A binder for this site has to cover hydrophobic side chains on a run of β-strands while accommodating the acidic and basic residues scattered among them. Covering a greasy surface is usually favorable, but any polar group buried along with it needs a partner to replace the water it loses. The target is a TFIIB-type domain-containing protein from Halobacteriales, possibly just one domain of it, and the starting design is a 66-residue minibinder. All structures here are predictions, and every effect comes from a computed assessment of the interface, with nothing measured.

Target sequence: MEKVDIDAVEQAALSGPTDRRDLGRALGATDVAVMYYELDPGDKFSGGYHTHLDQEEIFLVLEGEAEFKTREPLRGSEPASGDAASEGAKLTVGAGEAIRFAPGEFQTGYNHYDNDDPVRGLALGAPAGMDETVSIVTCPDCGEEGEHDVDLDETGGVVTTTCRNCGFVIETEP

Starting binder: MRRLRVTVKAFDENGNEVSDVFKDEEFLEQFLEKQFELLNEIRGRDRDYTVRMGKYRLEVKFEFVR

Backbone model:
């Protein structure tokens, strides 16, 4: 068994001013990803809308009020109805509440800049790992904001991001 | 057709290259989120950035190629 103190886990500050700490890695978890977040007003859980094609995600808010937006239509393909399918839903998740996103549901979450308090919470993903994802990215070639397939080769050596609209390829070589 | 090549190197506090950190999936995911944010700034031009990610300094190069 493993136990960690959240305050002792190395802070990852690059995603803007967001305090992000990988508890899953610190605990040696293999089947579930567990990330601790502290978001000041204006901070985000992620850089934009994304979904995982195989992973469910759960956000559990411990303090403050997080706001989540979705982008996908309702199941059943209601594109012309003008329901949540065209603009997505907006949801508030406060202390003691949790929200789940199924595989394939686009979301972006943040602490609204008008709030007074930080958001503290956990993001859980299962199965663990970055496998196949789709992100909403403004294509640097065609200029359209849209879905991009993000694919990591098995060695982790190259990430390929492909615009679903025009096929433009971004190759990332860490 | 034309594509965008992104290369990145990570350096520790002493200036040593430590790019093995990108084998950590969470570290890689955090970098990709930053990369997508920077894409809005490049506006179709080759650009270089220096960014911080925790204690690491990252040198990121965006190149439009053939």
């Amino acid at each position: 068994m493993e136990k960690v103190d959240i305050d002792a886990v190395e802070q990852a500050a690059l995603s803007g001013p967001t305090d992000r700490r990988d508890l899953g890695r610190a605990l040696g978890a293999t089947d579930v990803a567990v990330m601790y977040y502290e978001l000041d007003p204006g901070d985000k859980f992620s850089g934009g809308y994304h979904t995982h094609l195989d992973q469910e995600e759960i956000f559990l808010v411990l303090e403050g009020e997080a706001e989540f937006k979705t982008r996908e239509p309702l199941r059943g393909s209601e594109p012309a109805s003008g329901d949540a399918a065209s603009e997505g839903a907006k949801l508030t998740v406060g202390a003691g509440e949790a929200i789940r996103f199924a595989p394939g549901e686009f979301q972006t979450g943040y602490n609204h800049y008008d709030n007074d308090d930080p958001v503290r919470g956990l993001a859980l993903g299962a199965p663990a790992g970055m496998d196949e994802t789709v992100s909403i990215v403004t294509c640097p070639d065609c200029g359209e904001e849209g879905e991009h397939d993000v694919d990591l080769d098995e060695t982790g050596g190259v990430v390929t991001t492909t615009c679903r609209n025009c096929g433009f390829v971004i190759e990332t070589e860490p | 057709m034309r594509r965008l090549r992104v290369t990145v190197k990570a350096f520790d506090e002493n200036g040593n290259e430590v790019s093995d950190v990108f084998k950590d999936e969470e570290f890689l995911e955090q970098f990709l989120e930053k990369q997508f944010e920077l894409l809005n700034e490049i506006r179709g031009r080759d650009r270089d950035y220096t960014v911080r990610m925790g204690k690491y300094r990252l040198e990121v190069k965006f190149e439009f190629v053939r």

In the starting model, the binder's first strand pairs with the target strand running from V169 to E173, and its second helix lies across the neighboring surface. Mutations always refer to the binder. Each variant is built on the baseline, the best design so far, and compared with it.

The first variant combines E26Q, E29R and E33D in the second helix, and computed binding goes up. Binder E26 sat close to the like charge of target D22, whereas neutral glutamine avoids that pairing and keeps the contact with target M35. At position 29, glutamate rested against target M130. Arginine instead forms a salt bridge with target D131, hydrogen bonds to its backbone and to T133, and lies against L152. The shorter D33 trades a salt bridge with target R20 for a hydrogen bond to the backbone of target G47. A better match of charges plausibly helps, though no one mutation can take the credit. All three enter the baseline.

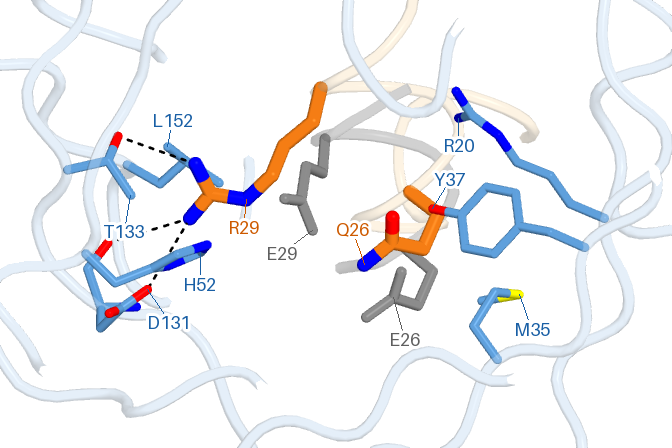
E26Q and E29R near target M35, D131, T133 and L152, with old side chains gray, new ones orange and target residues blue. Throughout, dashed lines are the polar contacts of just the one model drawn; only those that persist from model to model count as bonds in the text.

With V6K in the first strand and V21I in the first helix, predicted affinity is lower. K6 preserves the backbone hydrogen bonds to target E171 and E173 and reaches target I170 as well as T172, while I21 only grazes target A13. A charge beside isoleucine may be costly, but the two mutations are not separated.

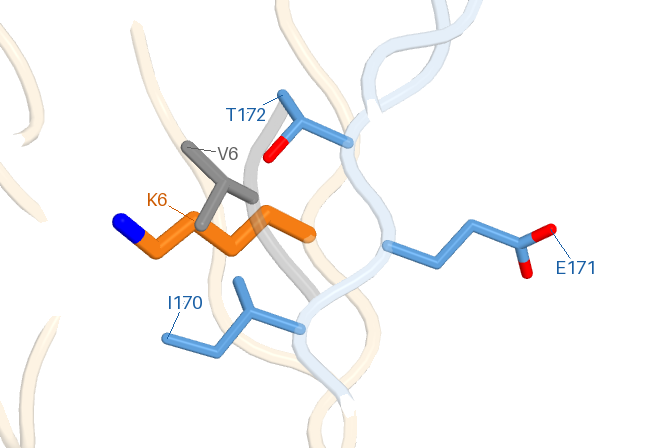
V6K beside target I170, E171 and T172.

R2Y, near the binder's N-terminus, leaves computed binding about the same. The arginine's salt bridge with target D141 gives way to a ring lying against D141 and F168. One kind of contact seems to compensate for the other, and the baseline keeps R2.

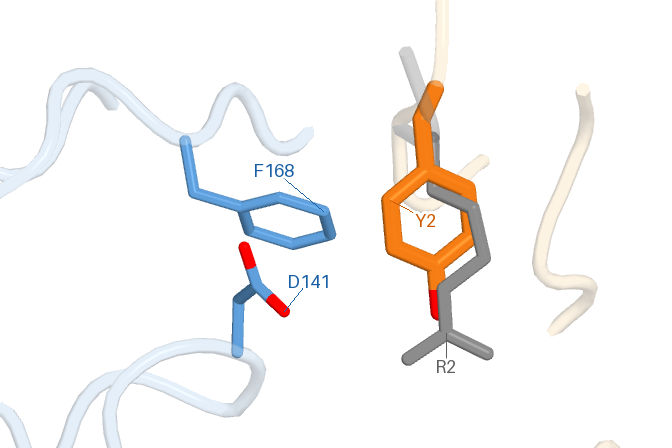
R2Y with target D141 and F168.

Pairing V6I with R29L gives a poorer predicted binder. I6 maintains the strand pairing and adds contact with target I170. Leucine at 29, however, cannot make arginine's polar bonds to target D131 and T133, and it scarcely reaches L152. Those losses are a reasonable explanation, although the isoleucine may contribute.

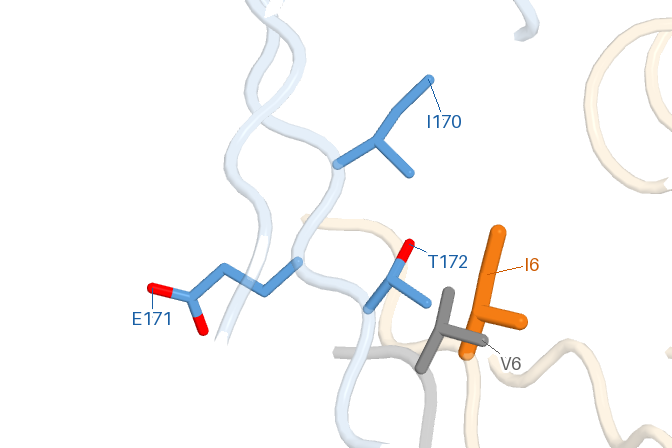
V6I against target I170, E171 and T172.

The modelled interface deteriorates with F36M and L39Q, both in the second helix. The ring of F36 spans target S135, V137, V150 and T161, of which methionine retains only V137. Q39 largely lets go of target I170, and the binder shifts on the target. A flexible chain is probably a poor substitute for a broad ring here, though both mutations remove packing.

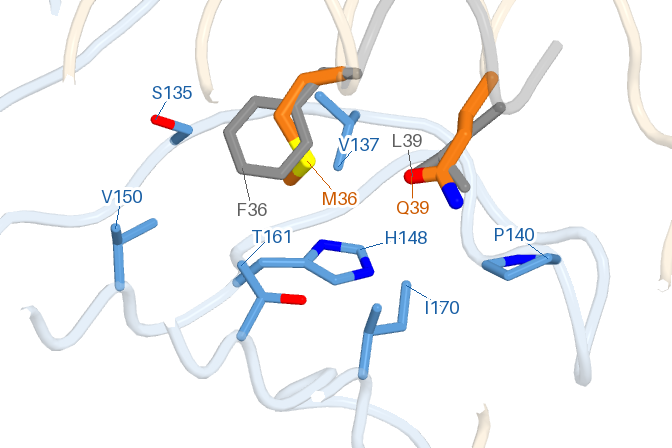
F36M and L39Q among target S135, V137, V150, T161 and I170.

R5K makes no appreciable difference to predicted affinity. In the first strand, R5 lies against target E173, while lysine only brushes E171 and E173. The positive charge remains, and the closer contact appears dispensable. The baseline is unchanged.

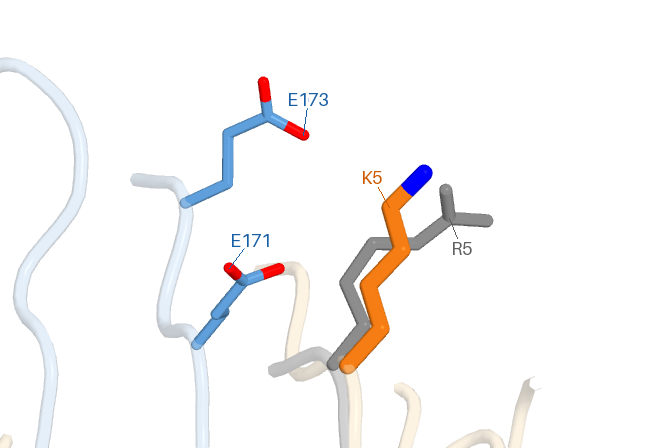
R5K near target E171 and E173.

Next come V8P in the first strand and F27L in the second helix, and the result is a better predicted binder. Proline sits against target P174, as valine did. Where F27 touched only target L14, leucine settles along A12, A13 and L14, and binder F22 and M53 now meet L14 too. The smaller side chain may let a hydrophobic cluster close around this target loop, although the pair alone cannot establish that. Both mutations are carried forward.

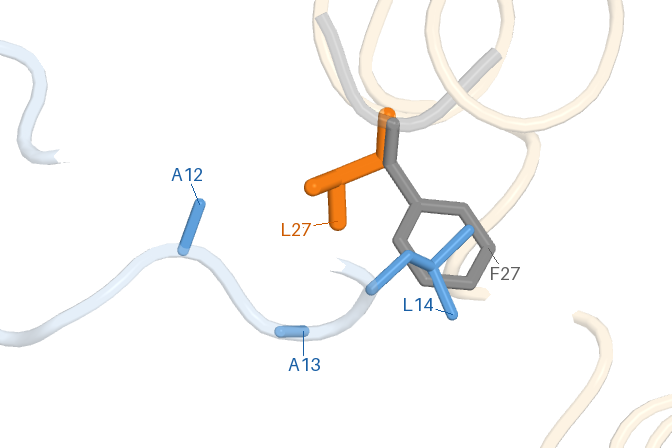
F27L alongside target A12, A13 and L14.

Computed binding goes down with L32V and Q35K, a helical turn apart. Binder L32 bridges target V159 and T172, but the shorter valine reaches only V159. Lysine at 35 hydrogen bonds to target T161 in place of glutamine's partner, T172. Both mutations thus withdraw from the same threonine, which may account for the decline.

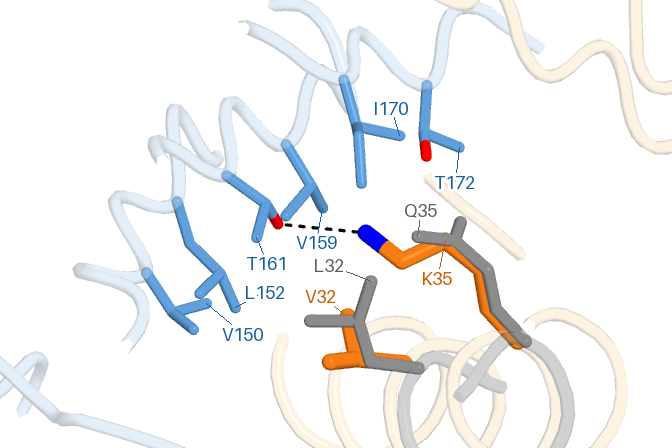
L32V and Q35K near target V159, T161 and T172.

Restoring the original glutamate with D33E leaves the modelled interface about as good as before. The longer side chain regains its salt bridge with target R20 and still touches S46 and G47, but loses the hydrogen bond to the G47 backbone. The exchange looks roughly even, and D33 stays.

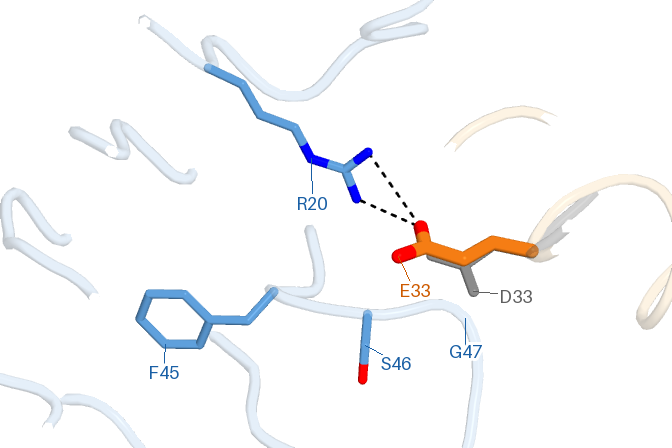
D33E with target R20, S46 and G47.

When D33E is combined with Q35E, predicted affinity again holds level. This time E33 rests on target S46 and G47 without the salt bridge, so that bond is evidently not a fixed feature. E35 keeps the hydrogen bond to target T172, as expected if the side chain needs only to accept it from the hydroxyl. Neither mutation is adopted.

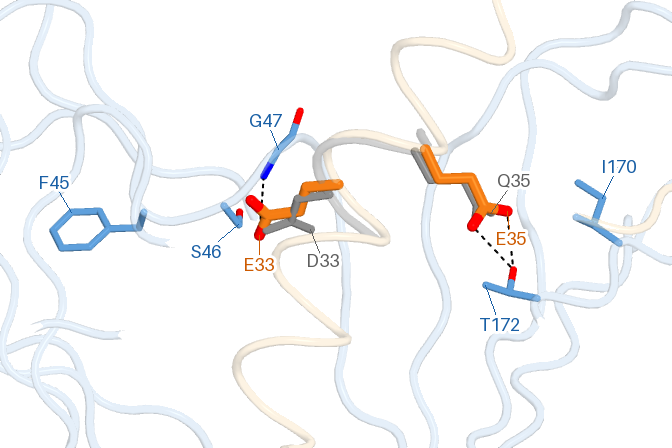
D33E and Q35E near target S46, G47 and T172.

The helix mutations E25K, L27F and Q30M together yield a poorer predicted binder. K25 gives up glutamate's packing against target M130 and L152 and has only a glancing contact with E154. F27 loses target A12, and M30 touches A12 and L14 where glutamine touched L14 and R20. Binder F22 also comes away from target L14. Several parts of the interface are disturbed, so the cost cannot be assigned to one.

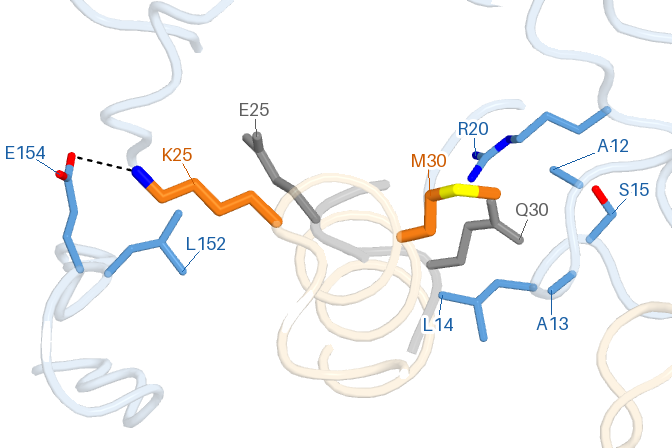
E25K and Q30M with target A12, L14, R20, L152 and E154.

With L4K and F64M, computed binding goes down sharply. In the baseline, L4 nestles among target P140, F168 and I170 while its backbone pairs with V169 and E171, and F64 in the binder's third strand also leans on F168. The variant cannot be placed reliably on the target, so its contacts are unknown. Putting a charge into this hydrophobic cluster while removing an aromatic ring is a likely cause.

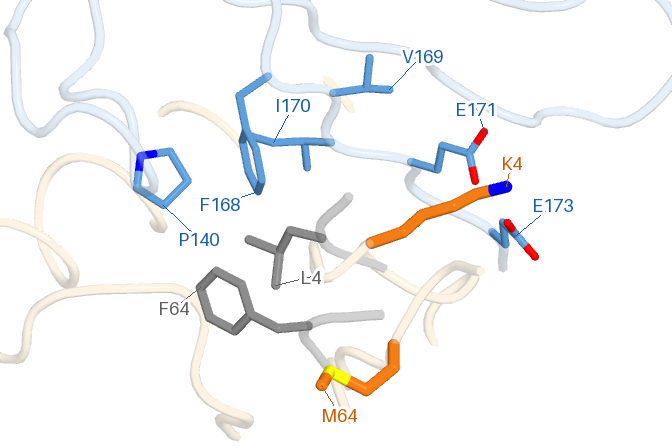
L4K and F64M, laid onto the baseline's pose, near target P140, F168 and I170.

E25Q with L39I has little effect on predicted affinity. Q25 retains target L152 but loses M130, and I39 adds target P140 to the contact with I170. The pair is tolerated without a gain and is not kept.

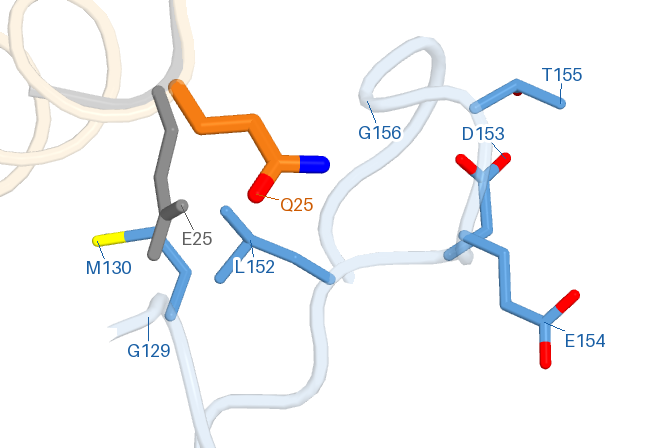
E25Q near target M130 and L152.

L39N is made alone, and the modelled interface improves. Leucine lay against target I170. Asparagine instead meets target V137 and T138 and hydrogen bonds to the T138 backbone. Its short side chain apparently puts the amide in the right place, since the longer glutamine, tried alongside F36M, made no such bond. A polar residue can replace a hydrophobic one profitably when it finds a partner. N39 joins the baseline.

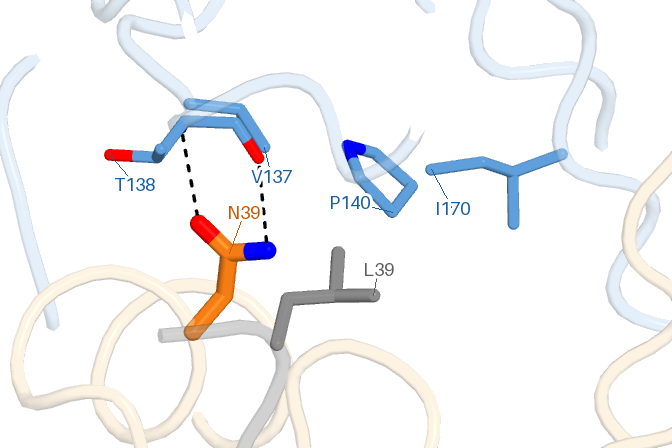
L39N among target V137, T138, P140 and I170.

Predicted affinity is far lower with L4M and L32D. Methionine reproduces the packing and backbone bonds of L4. D32 still touches target V159 but loses T172, leaving a carboxylate against a hydrophobic side chain with no evident partner. The cost of stripping water from that charge makes L32D the stronger suspect, although it is not tested alone.

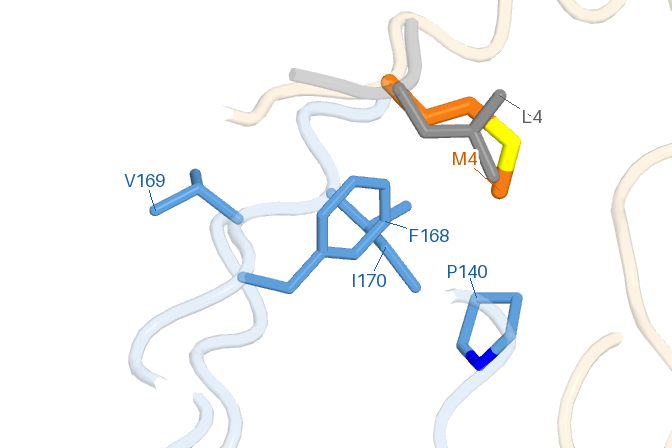
L4M beside target P140, F168 and I170.

The combination of R5S, E25Q and K55W makes computed binding go down. Serine loses the salt bridge that R5 forms with target E173 in this baseline. Q25 keeps target M130 but not L152, and W55, in a binder loop, skims target A13 just as lysine did. E25Q was tolerated earlier, which casts some suspicion on the lost charge or the bulky tryptophan.

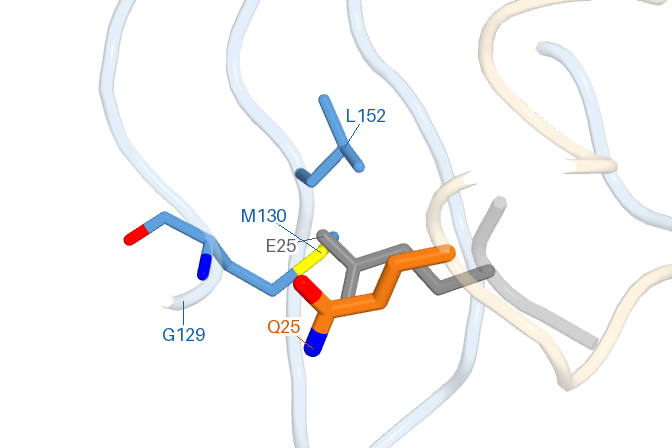
E25Q with target G129, M130 and L152.

L28F and F31I, in the second helix, produce a much poorer predicted binder. F28 extends beyond target V159 to T172 and P174. Meanwhile I31 touches target L14, leaving the T172 contact that F31 made, and binder L32 loses T172 as well. Moving the ring by one helical turn seems to disrupt the fit around this threonine, even though position 28 itself touches more of the target.

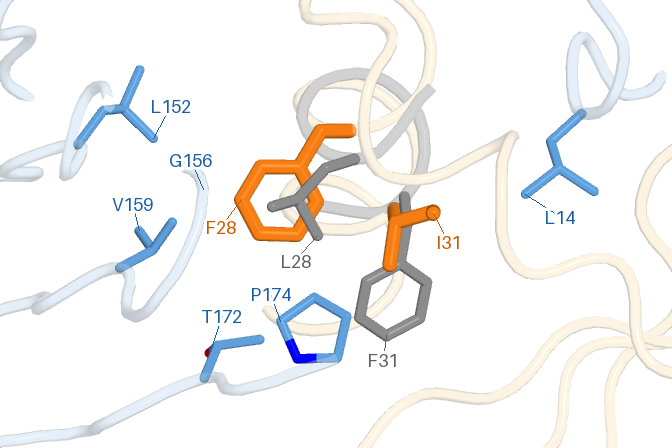
L28F and F31I near target L14, V159, T172 and P174.

On its own, the reversion L27F lowers predicted affinity. The ring touches target A13 and L14 but misses A12, and the salt bridge between binder D24 and target R25 disappears. This variant isolates position 27, and supports the inference that leucine's shape suits the loop better than a rigid ring does. L27 remains.

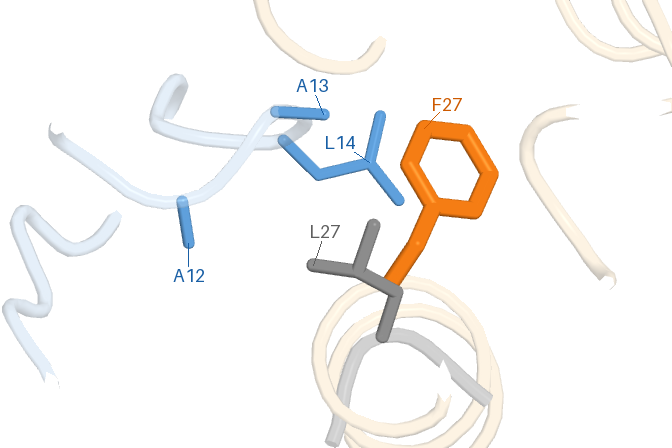
L27F against target A12, A13 and L14.

The modelled interface deteriorates greatly with V6I and L58Q. I6 keeps its backbone bonds while shifting its packing from target T172 to I170. In the binder's third strand, position 58 hardly contacts target L14 with either side chain. These contacts do not explain so large a loss. Glutamine might unsettle the binder's own core, but V6I could also be responsible.

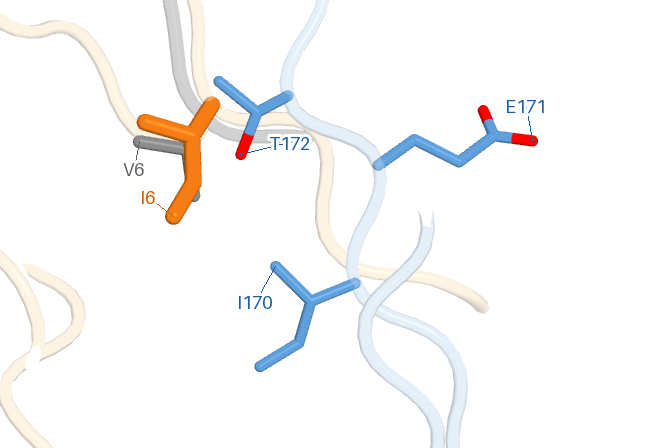
V6I with target I170, E171 and T172.

The best design overall is the baseline carrying V8P, E26Q, F27L, E29R, E33D and L39N. It is a far better predicted binder than the starting design, and its interface is modelled with confidence.

Final binder: MRRLRVTPKAFDENGNEVSDVFKDEQLLRQFLDKQFELNNEIRGRDRDYTVRMGKYRLEVKFEFVR

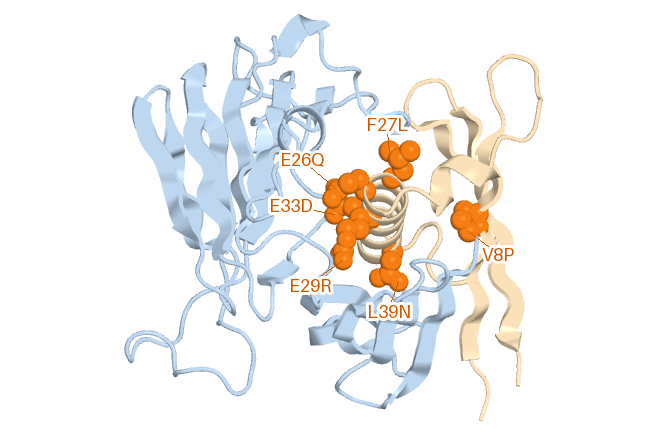
The final complex, with the target pale blue, the binder pale orange and side chains that differ from the start as orange spheres.

The predictions favor a binder strand paired with target V169 to E173, with leucine at binder position 4 and phenylalanine at 64 covering target F168. They also favor keeping V6, though its replacements all came with other mutations. Along the helix, binder L28, F31, L32 and F36 supply hydrophobic cover from target V159 and T172 across to V137, again on the evidence of combined mutations.

The clearest single preferences are for leucine at binder position 27, against target A12 to L14, and asparagine at 39, bonded to the backbone of target T138. Neutral Q26 and an R29 that reaches target D131 belong to a favorable combination. Binder positions 2, 5, 33 and 35 tolerate some change, so an added salt bridge need not raise predicted affinity. The predictions argue against charges at binder positions 4, 6 and 32, a ring at 27, moving the ring from 31 to 28, and trimming the side chains at 32 and 36.